User: The target is endolytic peptidoglycan transglycosylase RlpA.

Target sequence: MSGGVASWYGREFEGRRTASGERFDPDEYTAAHRTLPFGSKVRVSRNGHSVVVRINDRGPFHGGRVIDLSQAAAEDLGIRSAGSGRVELAVLGDD

Starting minibinder: ELSEDQKLILKGFKAFLKENPEIKPEDVKIAFIYGSNHPALFDKNGNEVSAEIFRKFAEFLVEFLAKQ

The two are predicted to dock like this:
């Protein structure tokens, strides 16, 4: 189990190329992570709520964050309104 | 005008070009989408660069920033 501060992508990024080659869709449950393989499923938990995201991008590109969530994932965790928030990450073992 | 994070990302972009001399500096531009710390790369015609080039840059940038 690992934790850290999450931030999120705004919808202004819609349609931009991610590092996996997919185009960003703010309504999909995806995230950027520095090292996890693309396609990894990660359960992101905050304040008793959780979502599962698929890693499809690299980042965050600044030192205070561990994950950048899609807009949909951030909304579900209450992070969009706060701008950022502390989360716990659990990498799921499914292929 | 650039944030400290954006300055480091730009430094990483310059380093990326030095490590990849087949990519001519005049053929690629970096932009920060809506002032964020998420860069995008465009060719001289304004189109996004190939997925391969962007992936190489993004992964280079992760390593570059880890060493700063």
């Amino acid at each position: 189990m690992s934790g850290g501060v999450a931030s999120w992508y705004g919808r202004e990024f819609e349609g931009r190329r991610t590092a996996s080659g997919e185009r960003f869709d703010p309504d999909e449950y995806t995230a950027a992570h520095r090292t996890l393989p693309f396609g990894s499923k990660v359960r992101v938990s905050r304040n008793g709520h959780s979502v599962v995201v698929r890693i499809n991008d690299r980042g965050p590109f600044h030192g205070g964050r561990v994950i950048d969530l899609s807009q949909a994932a951030a909304e579900d965790l209450g992070i969009r309104s706060a701008g950022s928030g502390r989360v716990e990450l659990a990498v799921l073992g499914d292929d | 005008e650039l944030s400290e994070d954006q300055k480091l990302i730009l430094k990483g972009f310059k380093a990326f070009l030095k490590e990849n001399p087949e990519i001519k500096p005049e053929d690629v531009k970096i932009a920060f989408i809506y002032g964020s710390n998420h860069p995008a790369l465009f060719d001289k015609n304004g189109n996004e660069v190939s997925a391969e080039i962007f992936r190489k840059f993004a992964e280079f940038l992760v390593e570059f920033l880890a060493k700063q």

All structures and binding outcomes here come from computed models of the complex, not from measurements.

What does Leu61→Phe do to the binder?

Expert: It comes out behind in the prediction. The binder's Leu61, in helix 2, rests against the target's Phe61, and with the mutation the complex cannot be modelled reliably. A rigid aromatic ring may fit this spot less well than leucine. The starting design remains the baseline.

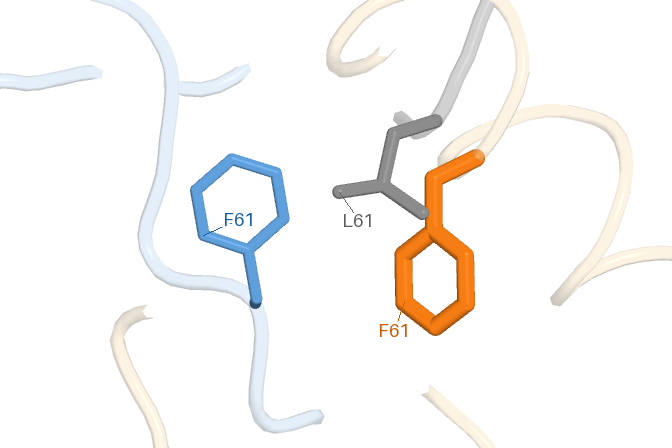
Leu61→Phe beside the target's Phe61, with the old side chain in gray, the new one in orange and target residues in blue. Throughout, dashed lines are the polar contacts of just the one model drawn; the text counts only contacts that most of the models share.

User: What about Ile33→Asn + Glu59→Tyr?

Expert: This candidate comes out far behind in the prediction and is dropped. In the baseline, loop residue Ile33 lies against the target's Phe13, while Glu59 in helix 2 forms a salt bridge with the target's Arg58. The mutant's placement is uncertain. Giving up either the hydrophobic contact or the charge pair could be responsible.

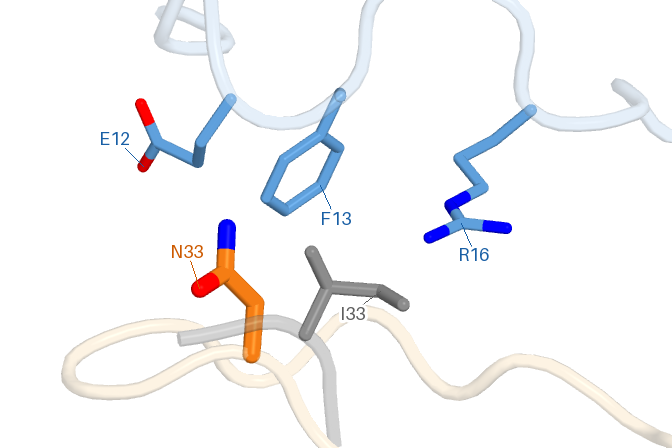
Ile33→Asn, overlaid on the earlier design's pose, near the target's Glu12, Phe13 and Arg16.

User: And Tyr34→Gly + Val62→Ile?

Expert: The pair comes out ahead in the prediction and becomes the baseline. Loop residue Tyr34 leans on the target's Glu12, which glycine only grazes. In helix 2, Ile62 keeps valine's contacts with the target's Arg34 and Arg58 and also reaches its Phe61, as the binder's His38 now does. Isoleucine's extra carbon may fill space, or glycine may relax the loop; the effects cannot be separated.

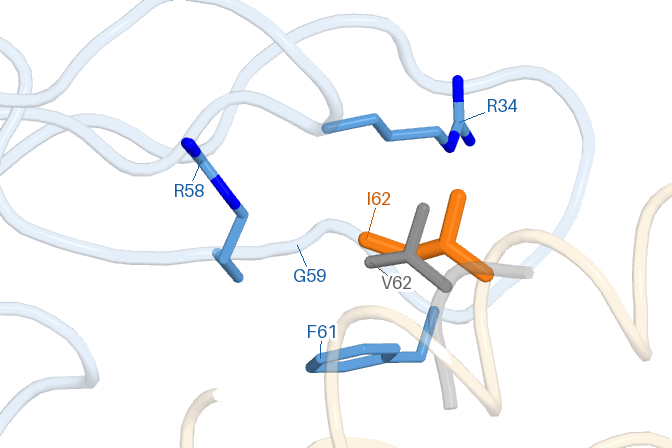
Val62→Ile among the target's Arg34, Arg58, Gly59 and Phe61.

User: How does Glu48→Asp + Phe54→Leu + Ala58→Lys fare?

Expert: In the prediction it comes out ahead, so all three mutations join the baseline. Like glutamate, loop residue Asp48 pairs with the target's Arg16 and hydrogen-bonds to its Arg17 backbone, but it also bridges to Arg23. In helix 2, Leu54 trades phenylalanine's contact with the target's Ala19 for Arg17 and Thr18. Lys58 keeps alanine's contacts with the target's Arg58 and Phe61 and adds a salt bridge to Asp57.

Elsewhere, the binder's His38 gains a hydrogen bond to the target's Asp68, and its Ser36 and Phe42 meet the target's Phe13 and Arg16, respectively. Better charge pairing is a plausible explanation, though no single mutation can be credited.

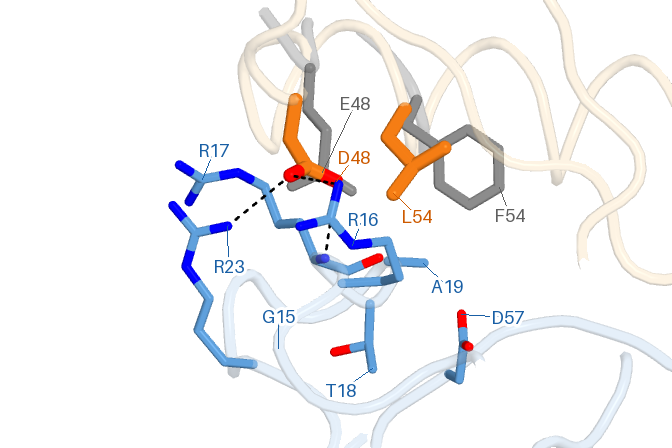
Glu48→Asp + Phe54→Leu with the target's Arg16, Arg17, Thr18, Ala19, Arg23 and Asp57.

User: What happens with His38→Arg + Ala51→Met + Glu59→Tyr?

Expert: It comes out far behind in the prediction, with no dependable binding arrangement, and the baseline stands. Loop residue His38 sits against the target's Tyr9, Phe13 and Phe61 and hydrogen-bonds to Asp57 and Asp68, a niche that may be too tight for arginine. Ala51 in helix 2 only skims the target. Glu59→Tyr again removes the acid facing the target's Arg58, so there are several suspects.

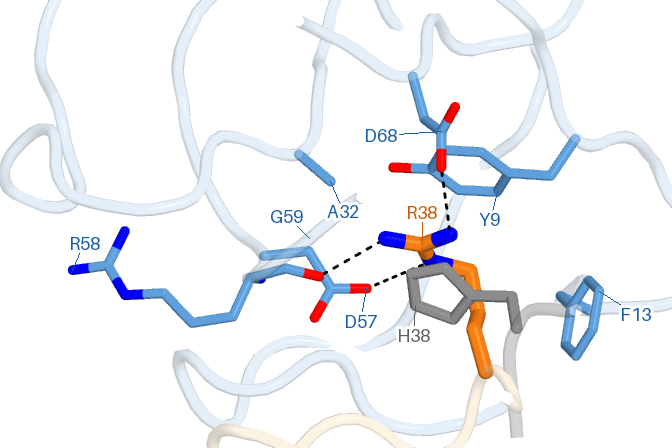
His38→Arg amid the target's Tyr9, Phe13, Asp57, Arg58 and Asp68.

User: And Ala51→Glu + Leu54→Ile?

Expert: The prediction has this candidate coming out behind, so neither mutation is kept. Glu51 makes firmer contact with the target's Gly21 than alanine does, but finds no charge partner. Ile54 retains the target's Arg17 and loses Thr18, and the binder's His38 loses its hydrogen bond to the target's Asp68. Branching close to the backbone may suit this helical position poorly.

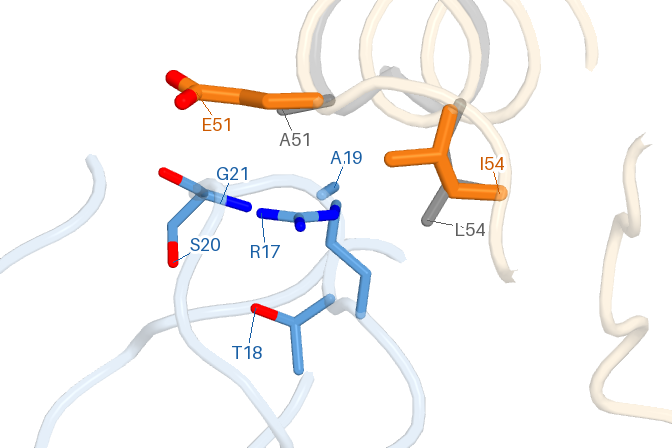
Ala51→Glu + Leu54→Ile along the target's stretch from Arg17 to Gly21.

User: What does Ile33→Leu do?

Expert: It comes out ahead in the prediction and is carried into the baseline. Both side chains touch the target's Glu12, Phe13 and Arg16 from the binder's loop, so the contacts do not explain the gain. Leucine may simply fit that surface more comfortably.

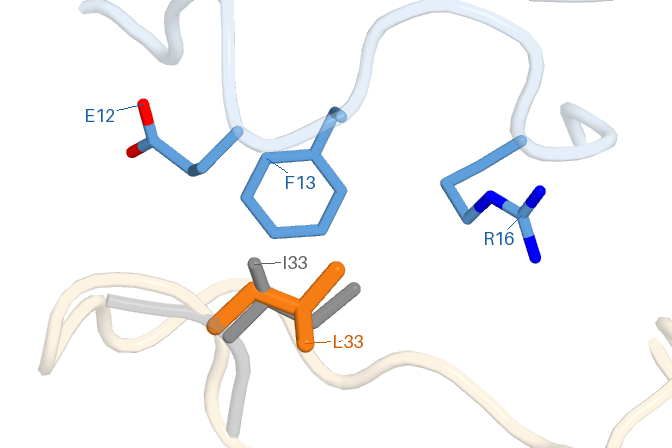
Ile33→Leu against the target's Glu12, Phe13 and Arg16.

User: How about Pro39→Asp + Ser50→Thr?

Expert: Together they come out far behind in the prediction and are discarded. Loop residue Pro39 lies against the target's Phe61, whereas Ser50 only brushes the target's Arg17. The mutant has no trustworthy modelled position. Placing a charge against an aromatic ring seems the likelier problem, but it is not tested alone.

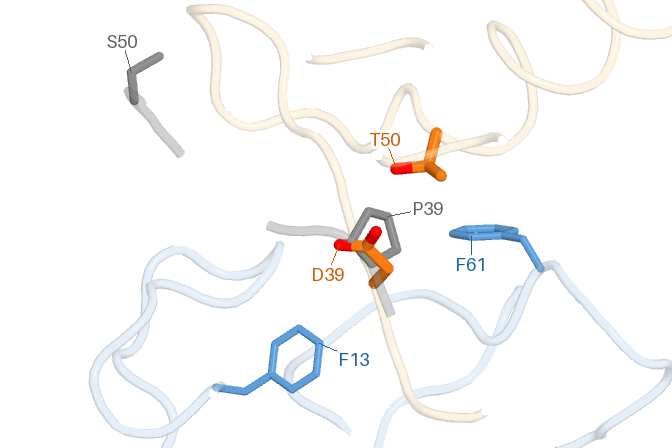
Pro39→Asp + Ser50→Thr, with the target's Phe13 and Phe61 drawn.

User: What about Ile62→Arg?

Expert: This one comes out far behind in the prediction, and Ile62 stays. Isoleucine nestles against the target's Arg34, Arg58 and Phe61, while the arginine version cannot be placed with confidence. It probably disrupts that packing and brings positive charge up to the target's own arginines.

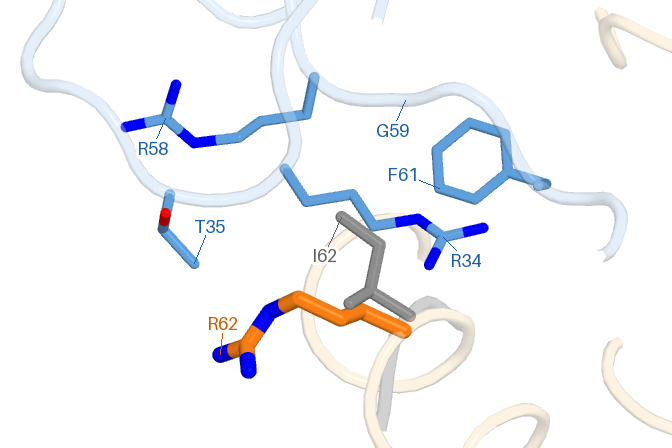
Ile62→Arg near the target's Arg34, Arg58 and Phe61.

User: And Asp5→Asn + Leu33→Ile + Lys58→Ile?

Expert: The trio comes out far behind in the prediction, leaving the baseline unchanged. Asp5, in helix 1, hydrogen-bonds to the target's His62, and asparagine removes its charge. Ile33 reverses an earlier gain, and Ile58 cannot form lysine's salt bridge to the target's Asp57. With no reliable model of this complex, any of them may contribute.

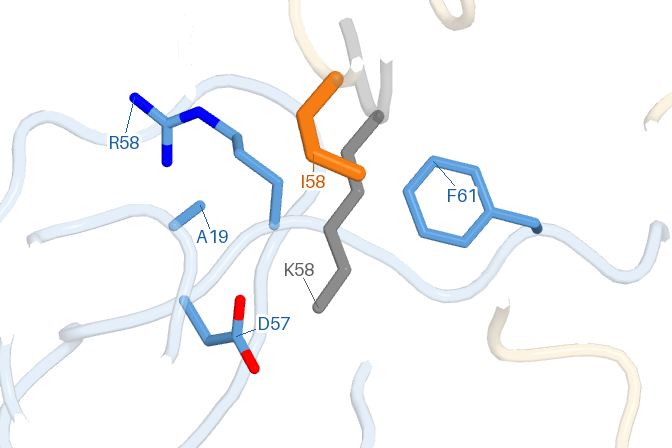
Lys58→Ile beside the target's Ala19, Asp57, Arg58 and Phe61.

User: How does Pro39→Phe + Leu61→Thr fare?

Expert: It comes out about level in the prediction, so the baseline is retained. Both positions still touch the target's Phe61. The binder's His38 gains contact with the target's Asp68 but loses its hydrogen bond to Asp57, and the binder's Asp5 no longer rests on the target's His62. The mutations may each be tolerated, or the larger residue may compensate for the smaller.

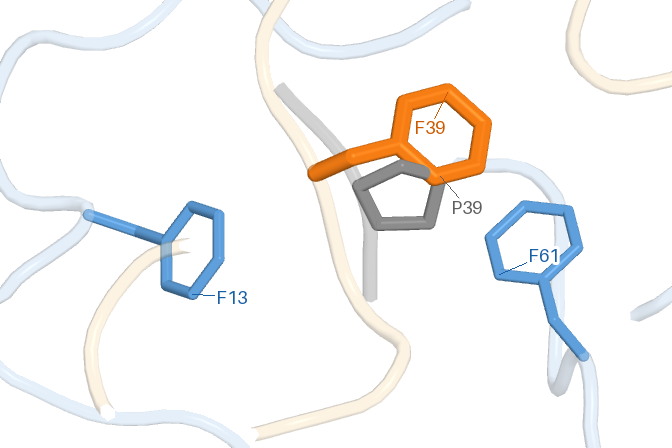
Pro39→Phe near the target's Phe13 and Phe61.

User: What about Leu61→Tyr?

Expert: Tyrosine comes out far behind in the prediction and is not adopted. It touches the target's Phe61, as leucine does, but the binder's His38 loses its hydrogen bond to the target's Asp68. Taken with the phenylalanine result, this suggests that a bulky ring here disturbs how the binder sits.

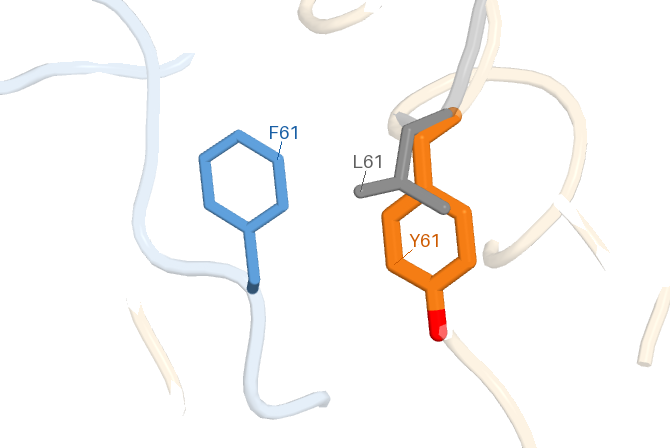
Leu61→Tyr next to the target's Phe61.

User: And Asp5→Glu + Glu59→Arg + Leu61→Arg?

Expert: In the prediction, this candidate comes out far behind, with no credible placement, and is set aside. Glu5 lengthens the side chain that bonds to the target's His62. Arg59 puts a like charge opposite the target's Arg58, and Arg61 replaces a hydrophobic partner of the target's Phe61. The arginines look more disruptive, though that is an inference.

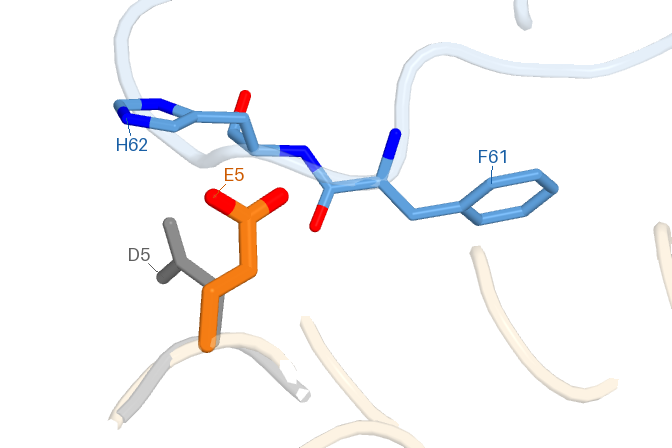
Asp5→Glu, overlaid on the earlier design's pose, near the target's Phe61 and His62.

User: What does Lys58→Ser do?

Expert: It comes out far behind in the prediction, so lysine stays. Serine still touches the target's Arg58 but loses both the Asp57 salt bridge and the Phe61 contact. The binder's Leu33, His38 and Arg55 also lose their links to the target's Arg16, Asp68 and Ala19, respectively. Lysine's length and charge appear to help seat the wider interface.

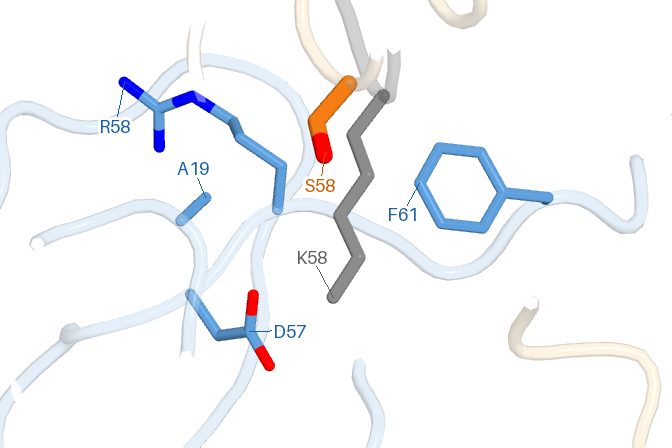
Lys58→Ser with the target's Ala19, Asp57, Arg58 and Phe61.

User: How about Ile9→Val + Pro39→Gly + Asp48→Thr?

Expert: These come out far behind in the prediction, and none is kept. Ile9 in helix 1 and Pro39 both touch the target's Phe61, and both are replaced by smaller residues. Thr48 lacks the charge that pairs aspartate with the target's Arg16 and Arg23. The resulting model is unreliable, perhaps because separate patches are weakened at once.

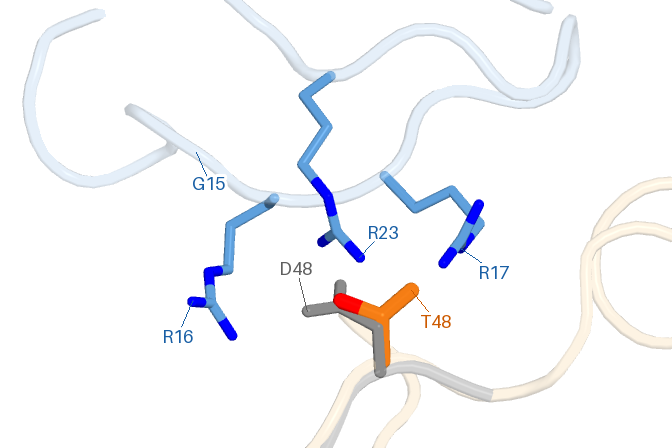
Asp48→Thr, overlaid on the earlier design's pose, near the target's Arg16, Arg17 and Arg23.

User: And Leu54→Tyr?

Expert: The prediction has it coming out far behind, and Leu54 remains. Tyrosine keeps contact with the target's Arg17 but not Thr18, while the neighboring binder residue Arg55 loses the target's Ala19. Isoleucine and the earlier phenylalanine also miss Thr18 in the designs just before and after leucine's arrival, suggesting that leucine's shape suits this surface.

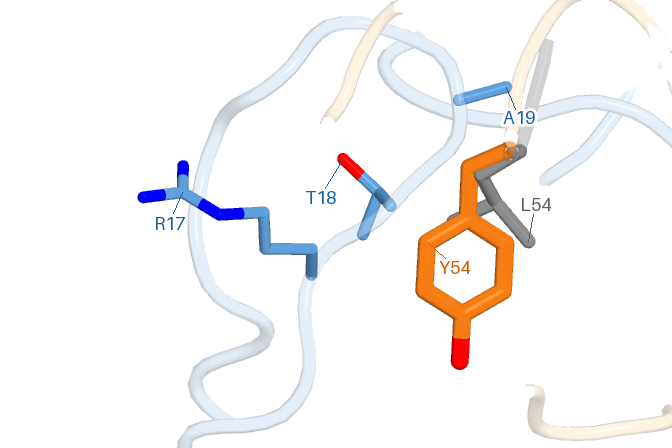
Leu54→Tyr beside the target's Arg17, Thr18 and Ala19.

User: What happens with Lys58→Gln + Glu59→Asp?

Expert: The pair comes out far behind in the prediction, and the baseline holds. Gln58 still lies against the target's Arg58 and Phe61 but forms no salt bridge with Asp57. Asp59 makes no stable target contact, apparently being too short to reach Arg58. The binder's Asn37 picks up the target's His62, but His38 loses its bond to the target's Asp68, and Arg55 loses the target's Ala19 and Phe38. The missing salt bridges are a likely cause.

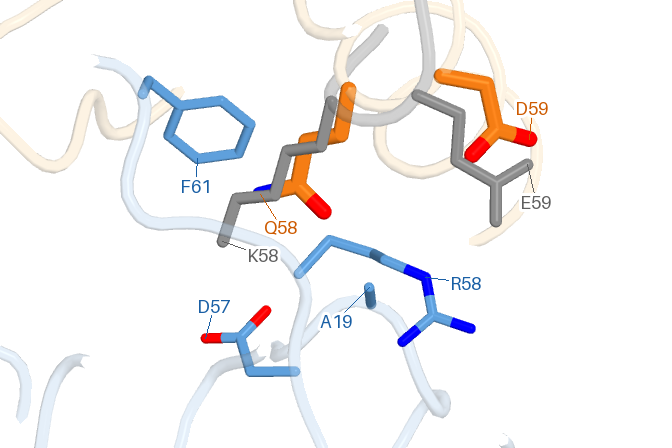
Lys58→Gln + Glu59→Asp near the target's Ala19, Asp57, Arg58 and Phe61.

User: Which design is best overall, and what does this target want?

Expert: The best carries Ile33→Leu + Tyr34→Gly + Glu48→Asp + Phe54→Leu + Ala58→Lys + Val62→Ile. It comes out far ahead of the start in the prediction, with a confidently modelled interface.

Final sequence: ELSEDQKLILKGFKAFLKENPEIKPEDVKIAFLGGSNHPALFDKNGNDVSAEILRKFKEFLIEFLAKQ

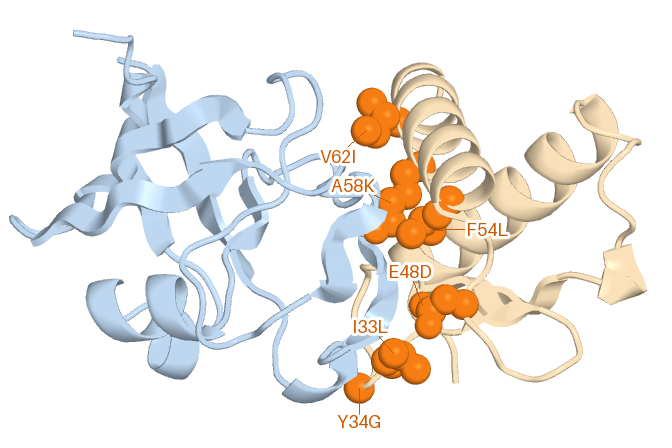
The final complex, with the target in pale blue, the binder in pale orange and side chains that differ from the start as orange spheres.

The predictions favor surrounding the target's Phe61 with nonpolar side chains, here the binder's Ile9, Pro39, Leu61, Ile62 and Leu65. They also favor leucine at binder position 33, against the target's Phe13, and at 54, against its Arg17 and Thr18.

Around these sit matched polar contacts. The binder's Asp48 pairs with the target's Arg16 and Arg23, Lys58 with its Asp57, and Glu59 with its Arg58. The binder's His38 hydrogen-bonds to the target's Asp57 and Asp68, and the Asp68 bond disappears in several candidates that fall behind.

The predictions argue against aromatic rings at binder position 61, tyrosine at 54, arginine at 62 and serine at 58. Less certainly, since the evidence comes from combined mutations, they disfavor replacing His38 or Asp48, putting an acid at 39, and shortening Glu59 or removing its negative charge.